Replacing residues in a minibinder against an ABM domain protein

The target was an ABM domain-containing protein from Actinomycetes: MQPVTWINIFAVPADRAEEFSAIWHDLFAPHFSAKPGFVSYRMHRATSPDTRFRFVNVTLWESAEHIAAAHDERFRELVSRPELDGITAHPGIYEIISEG

The starting design was a minibinder of 78 residues: MTFEEELDEFEEMLEEAQEKAKKGELTREELDELLEAYEEIKEEYEEYRKAGGHDGDQEVRISFFKTFIILIEYYLQQ

Folding the sequences together gives this model.
Amino acid sequence: MQPVTWINIFAVPADRAEEFSAIWHDLFAPHFSAKPGFVSYRMHRATSPDTRFRFVNVTLWESAEHIAAAHDERFRELVSRPELDGITAHPGIYEIISEG
Amino acid sequence: MTFEEELDEFEEMLEEAQEKAKKGELTREELDELLEAYEEIKEEYEEYRKAGGHDGDQEVRISFFKTFIILIEYYLQQ
């Protein structure tokens, strides 16, 4: 089985960037890292201040089923936190079509 | 039927579709029905927003459904 790439793009206002980064690292990273089939994550922060899409997280999973299982009731509780109000996530599954 | 009950019914429909998709048993017609139902839910919530409403739990739930739709579409393409 080829790993599955799950990329999530976050629209986060500049003045909330540090708060989002801390919440993701402290709450979401441990959540996903403890799930079966999780391989890795790489959270990216835009270098331009004039971006709508300030964070991009690239995760690798052993399967799409593992991704589905990780989006459980605990995850739903985490994304409902008021500190995340007004932040949007734009996920998708991606395939590697070339690499060097 | 209340909107909350609609979300509950859609979630059941979604779970069933996911299991069928994993088994290779979901048809294109069933997927199209699921997608149409999802669009109707989004439109209904948007009308609520336009009327000045806001329900953060329902917003999260609707967004959560998108995650599983992505996964179902992926399974169907396999």
């Amino acid at each position: 089985m080829q790993p599955v790439t799950w990329i999530n793009i976050f629209a986060v206002p500049a003045d909330r960037a540090e708060e989002f980064s801390a919440i993701w690292h402290d709450l979401f990273a441990p959540h996903f890292s403890a799930k079966p089939g999780f391989v890795s994550y790489r959270m990216h922060r835009a270098t331009s201040p004039d971006t709508r899409f300030r964070f991009v997280n690239v995760t690798l999973w052993e399967s799409a089923e593992h991704i589905a299982a990780a989006h459980d009731e605990r995850f739903r509780e985490l994304v409902s936190r008021p500190e995340l109000d007004g932040i949007t996530a734009h996920p998708g599954i991606y395939e590697i079509i070339s690499e060097g | 039927m209340t909107f909350e009950e609609e979300l509950d019914e859609f979630e059941e429909m979604l779970e069933e579709a996911q299991e069928k998709a994993k088994k290779g048993e979901l048809t294109r017609e069933e997927l199209d029905e699921l997608l149409e139902a999802y669009e109707e839910i989004k439109e209904e919530y948007e009308e609520y927003r336009k009327a000045g409403g806001h329900d953060g739990d329902q917003e999260v739930r609707i967004s959560f459904f998108k995650t599983f739709i992505i996964l179902i579409e992926y399974y169907l393409q396999q």

The site combined a helical stretch of the target, including Ala64, Ile67, Ala68, Phe75, Arg76 and Val79, with the loop residue His71 and the strand residues Trp6, Pro91, Gly92 and Ile93. The binder laid its third helix across this largely nonpolar surface. All structures and binding effects described here are computed predictions, and none was measured. Each round altered the parent sequence, meaning the best design up to that point.

The first round tried F68V, in the binder's third helix. Put simply, it made the binder stick less tightly in the prediction. Phe68 had rested against target Ala68 and His71, and with valine the binder could not be placed reliably. A short, branched side chain probably could not cover the same surface as the ring.

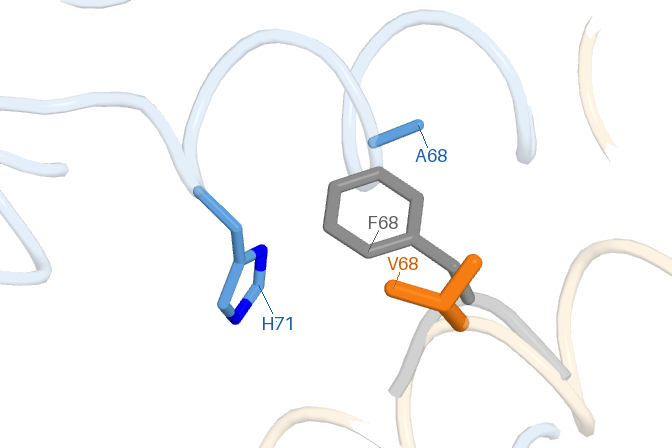
F68V beside target Ala68 and His71, with the old side chain in gray, the new one in orange and target residues in blue. In every panel, a dashed line is a polar contact in that particular model; the discussion ignores those that don't recur across predictions.

The Y74D variant's affinity was estimated to be far lower than that of the parent sequence. Tyr74, near the end of the binder's third helix, had covered target Ala64 and Ile93, whereas the variant had no dependable binding arrangement. Aspartate likely gave up that cover while bringing a charge next to nonpolar groups.

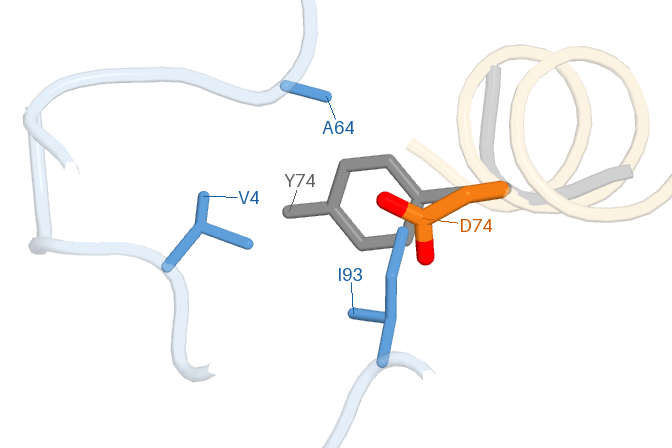
Y74D laid onto the earlier design's pose, with target Val4, Ala64 and Ile93.

L71A, when placed in the parent sequence, left predicted binding about where it was. Binder Leu71 had touched target Ala64, Ile67 and Ala68, while alanine reached only Ala68. The binder shifted, separating its Val60 from target Val79 and its Tyr74 from target Ile93. New contacts may have compensated: binder Glu15 met target Arg76, and binder Gln18 hydrogen-bonded to the backbone of target His71. The replacement was not kept.

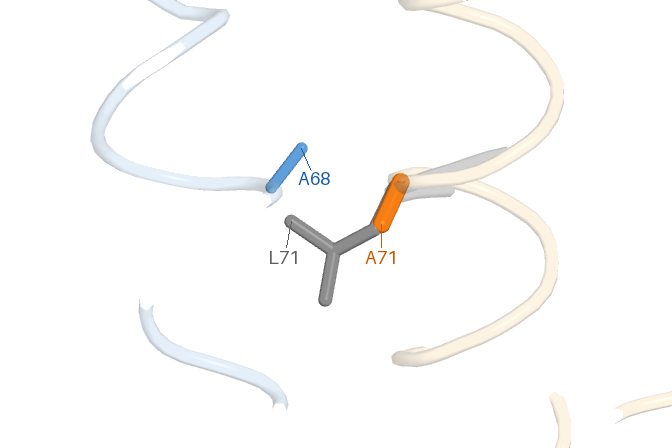
L71A and target Ala68, with the old binder laid onto the new pose.

Consider F68Q, which was predicted to hurt binding. The binder's ring against target Ala68 and His71 was gone, and no trustworthy placement emerged. Glutamine is longer than valine but flexible and polar, so reach alone seemed a poor substitute for a flat aromatic face.

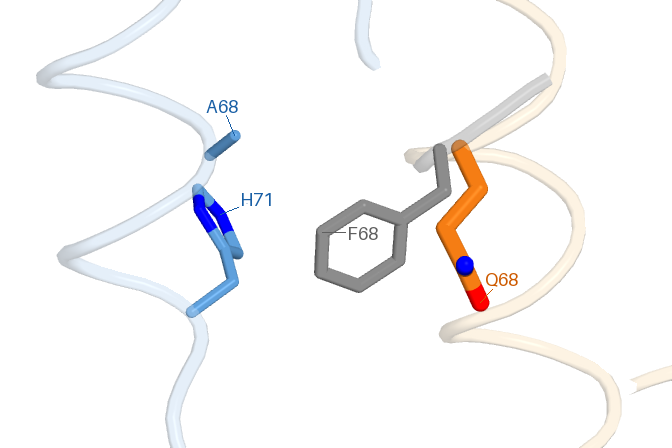
F68Q with target Ala68 and His71.

Put simply, L71V made the modelled binder hold the target more tightly. Valine kept leucine's contacts with target Ala64 and Ala68 but not Ile67, and binder Phe68 lost touch with target His71. These losses do not explain the gain, though valine may have fitted the space better than either the longer leucine or the smaller alanine. This variant became the parent sequence.

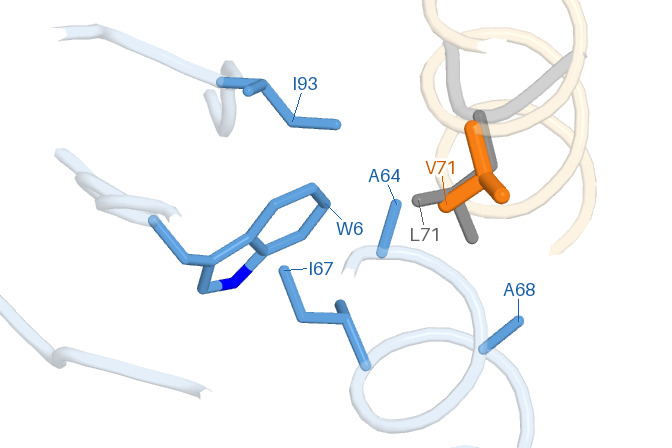
L71V among target Trp6, Ala64, Ile67, Ala68 and Ile93.

The next round combined E11D, F64K and F68D, and the estimated affinity fell below that of the parent sequence. Glu11, in the binder's first helix, had formed a salt bridge with target Arg76 that the shorter aspartate did not maintain. Binder Phe64 had lain against target His71, Phe75 and Arg76, of which lysine retained only His71. Binder Asp68 merely grazed target Ala68, although binder Val60 picked up target Arg76 and Ser80. Trading rings for charges was a plausible cost, but no single replacement could be blamed.

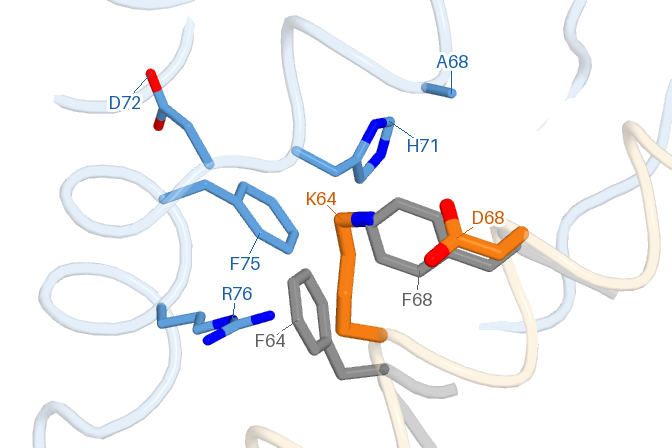
F64K and F68D with target Ala68, His71, Asp72, Phe75 and Arg76.

V60I, I70Q and Y75A, placed together in the parent sequence, shifted predicted binding sharply for the worse. Binder Val60 had touched target Val79, and binder Ile70 had sat on target Trp6, Pro91, Gly92 and Ile93. Binder Tyr75 had contacted target Ala64 and Glu65, hydrogen-bonding to the latter's backbone. The variant's position on the target was uncertain. A polar glutamine on the nonpolar strand patch may have been costly, but its effect was not isolated.

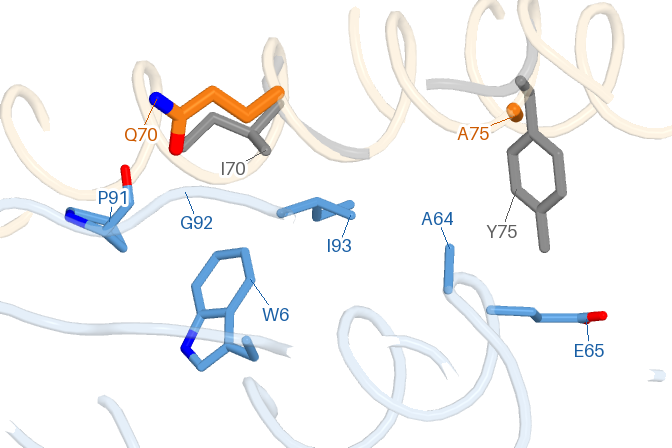
I70Q and Y75A laid onto the earlier design's pose, with target Trp6, Ala64, Glu65, Pro91, Gly92 and Ile93.

Next came T67A, in the middle of the third helix. It hurt computed binding. Binder Thr67 had fitted against target Trp6 and His71, and the alanine variant gave no reliable complex. Threonine's extra bulk probably filled space beside those rings that a lone methyl group could not.

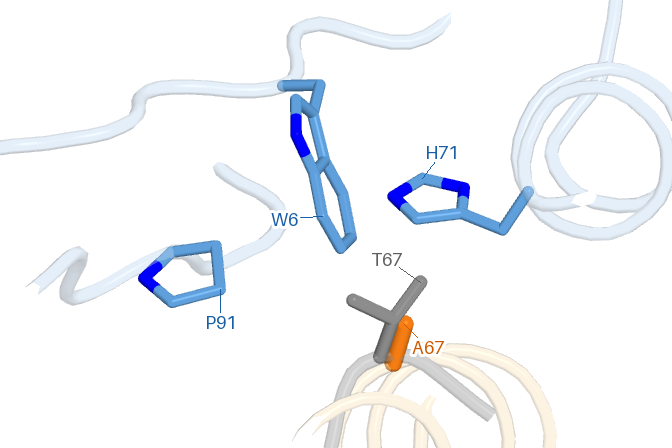
T67A with target Trp6, His71 and Pro91.

In plain terms, V60G tightened predicted binding. Val60, early in the binder's third helix, had pressed on target Val79, while glycine only brushed Val79 and Ser80. Binder Glu59 came near the like-charged target Asp85, and binder Lys22 stopped packing against target Glu65. None of this accounts for the improvement, particularly as glycine tends to destabilize helices. V60G was carried forward alongside L71V.

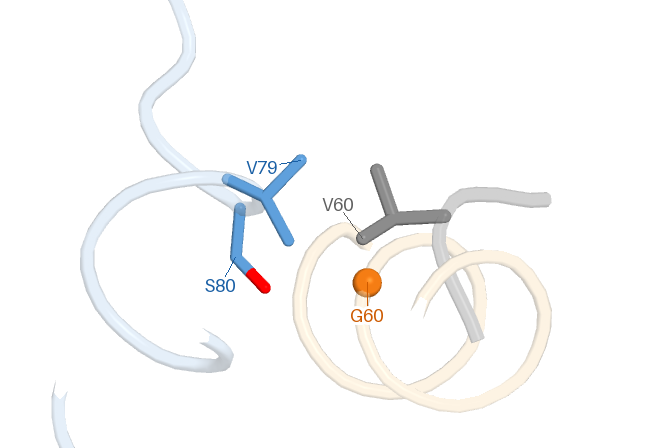
V60G with target Val79 and Ser80.

The K66N variant's affinity was estimated to be close to that of the parent sequence. Lys66, on the binder's third helix, had hydrogen-bonded to the backbone of target Ala89 and leaned on target Pro91. Asparagine scarcely reached Pro91. The lost interactions apparently contributed little, perhaps because fixing a flexible lysine in place has its own cost. Lysine stayed.

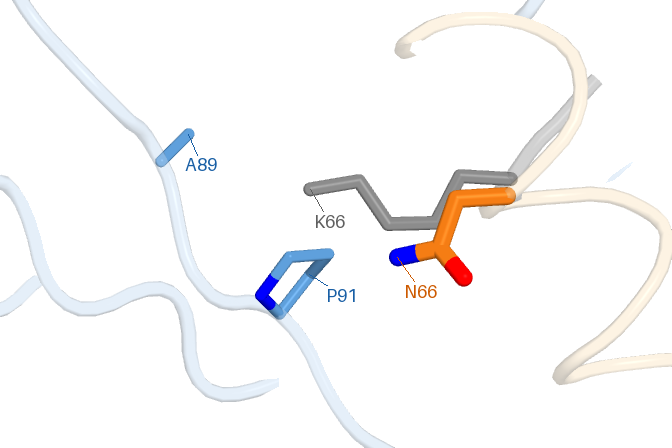
K66N with target Ala89 and Pro91.

F64Y, introduced into the parent sequence, left modelled binding essentially unchanged. Both rings lay against target His71, Asp72 and Arg76. The shared aromatic face seemed to do the work, with the added hydroxyl tolerated at this more polar part of the site. The parent sequence remained as it was.

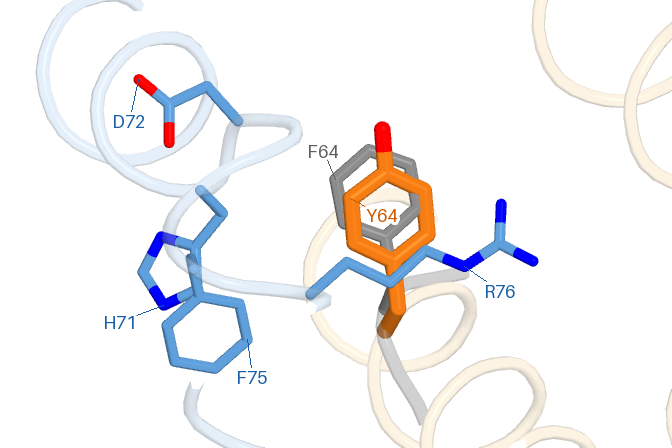
F64Y with target His71, Asp72, Phe75 and Arg76.

Take D57E, near the start of the third helix. It made no real difference to predicted binding and was not adopted. Binder Asp57 had formed a salt bridge with target Arg76, whereas glutamate only skimmed target Ser80. Keeping the charge did not keep the pairing, but salt bridges exposed to water often contribute little, which may have applied here.

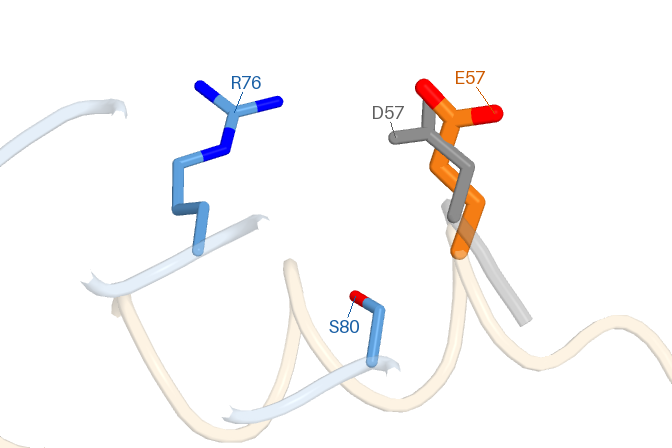
D57E with target Arg76 and Ser80.

Put simply, F68G loosened the binder's predicted grip. In the current parent sequence, Phe68 contacted target Ala68 and His71, while glycine made no lasting contact. As with valine and glutamine, loss of the ring was the likely cause, here perhaps compounded by a more flexible helix.

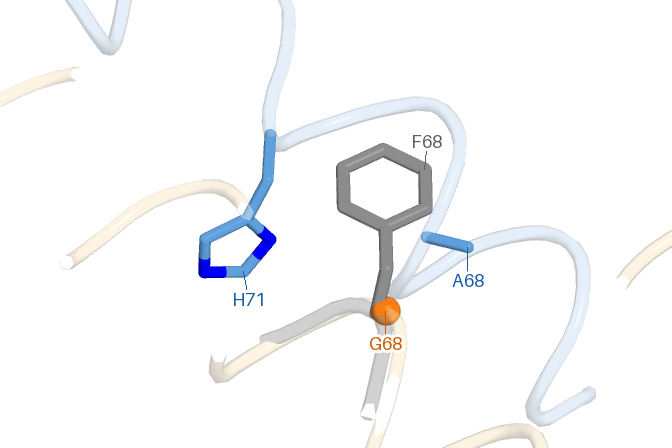
F68G with target Ala68 and His71.

The variant carrying F64Y, F68H and Y75L had an estimated affinity far higher than that of the parent sequence. Binder Tyr64 retained the contacts with target His71, Asp72 and Arg76. Binder His68 kept a ring against target Ala68 and hydrogen-bonded to the backbone of target His71, which a phenylalanine side chain cannot do. Binder Leu75 settled against target Glu65, where tyrosine had only grazed Ala64 and Glu65. Elsewhere, binder Val71 reached target Ile67, and binder Lys22 lost a salt bridge to target Glu65.

Since F64Y alone had been neutral, the gain presumably came from F68H, Y75L or the replacements acting together. The new hydrogen bond was an appealing explanation, but it was not tested separately. All three replacements entered the parent sequence.

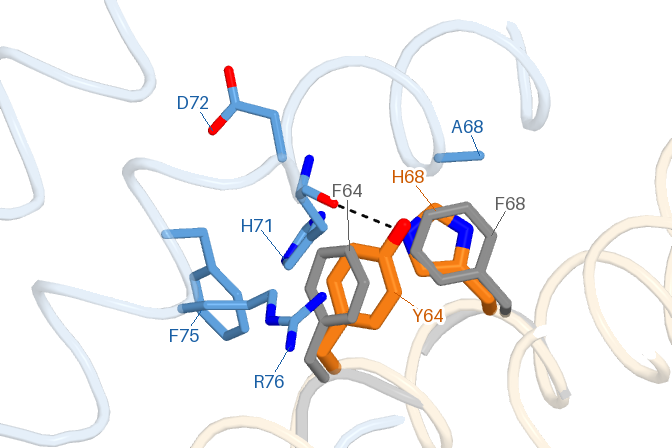
F64Y and F68H with target Ala68, His71, Asp72, Phe75 and Arg76.

G60A, when placed in this parent sequence, left computed binding about level. Glycine had lightly touched target Arg76, Val79 and Ser80, and alanine made firmer contact with Val79 and Ser80. There seemed to be room for a methyl group but little reward for it, so glycine stayed.

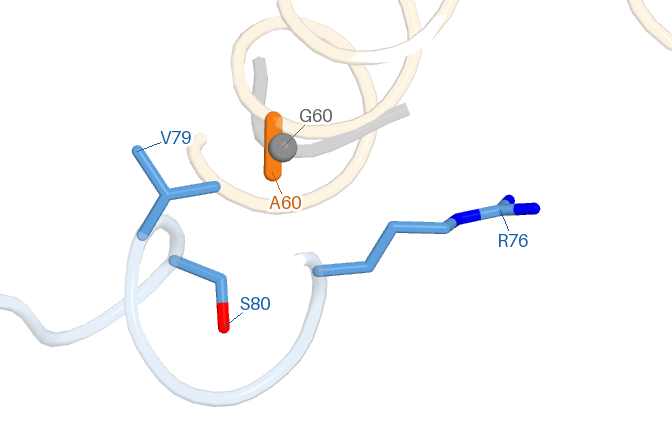
G60A with target Arg76, Val79 and Ser80.

Now consider S63I, also in the third helix. It helped predicted binding. Binder Ser63 had touched only target Val79, while isoleucine extended to target Phe75 as well. Covering these hydrophobic groups with a larger, nonpolar side chain probably supplied the gain, even as binder Lys66 lost its packing against target Pro91. The replacement was kept.

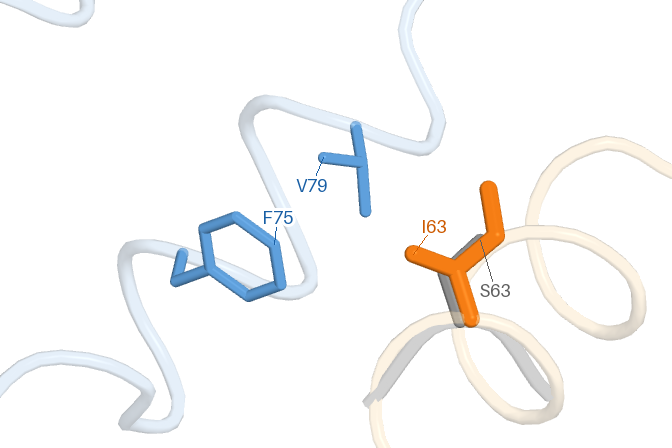
S63I with target Phe75 and Val79.

In short, E40K left the binder sticking much as before in the model. Position 40 lay in the binder's second helix, and neither glutamate nor lysine made steady contact with the target. The charge reversal was probably too remote to matter, and it was not retained.

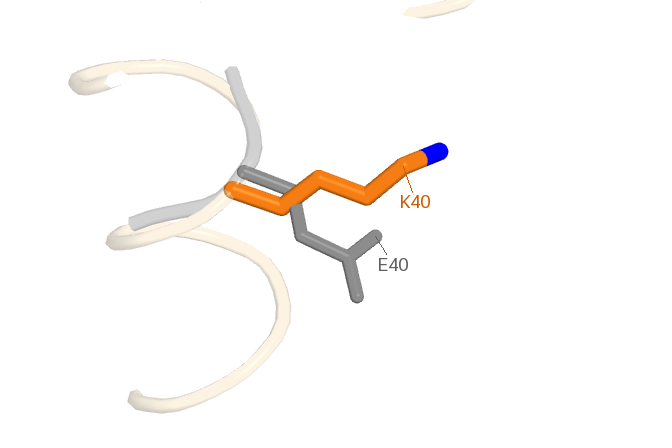
E40K, with no target residue close enough to be drawn.

The H54K variant's affinity was estimated to be similar to that of the parent sequence. His54, in the binder loop before the third helix, had rested against target Asp85. Lysine preserved that contact and added a salt bridge, whose benefit may have been offset by the cost of drawing charges out of water. Histidine stayed.

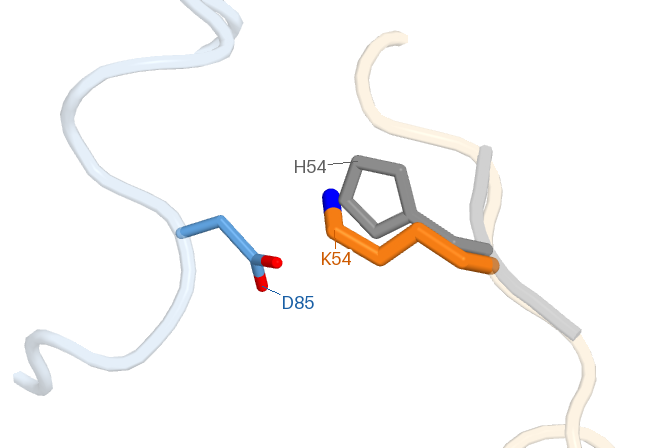
H54K with target Asp85.

The best design overall carried V60G, S63I, F64Y, F68H, L71V and Y75L. It had a confidently modelled interface and was predicted to bind far better than the starting design. Its sequence was: MTFEEELDEFEEMLEEAQEKAKKGELTREELDELLEAYEEIKEEYEEYRKAGGHDGDQEGRIIYFKTHIIVIEYLLQQ

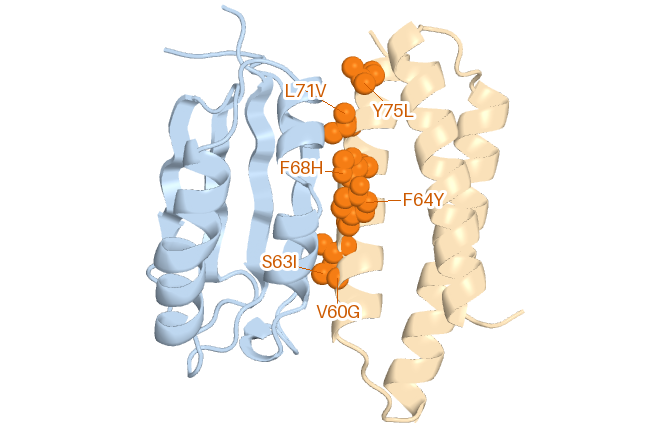
The whole final complex, with the target in pale blue, the binder in pale orange and side chains that differ from the start as orange spheres.

For this target, the predictions favor a binder helix with closely fitted nonpolar and aromatic side chains. They favor a hydrophobic residue such as isoleucine at binder position 63, against target Phe75 and Val79, and threonine over alanine at 67, against target Trp6 and His71. Binder position 64 accepts phenylalanine or tyrosine. Binder position 68 appears to need a ring beside target Ala68 and His71, and histidine, which adds a backbone hydrogen bond, belonged to the best combination along with binder Leu75. Valine is preferred at binder position 71, facing target Ala64, Ile67 and Ala68. Binder Tyr74 is worth keeping over target Ala64 and Ile93, as is probably binder Ile70 on the strand patch, although it was only replaced in combination. Binder position 60 is best kept small, as glycine or alanine.

The predictions argue against removing the ring at binder position 68, trimming 67 to alanine or placing aspartate at 74, and less directly against charges at 64 and 68 or a polar residue at 70. Making or breaking salt bridges at the rim, through binder positions 54 and 57, changed little, so the modelled interface appears to depend mainly on the fit of the third helix.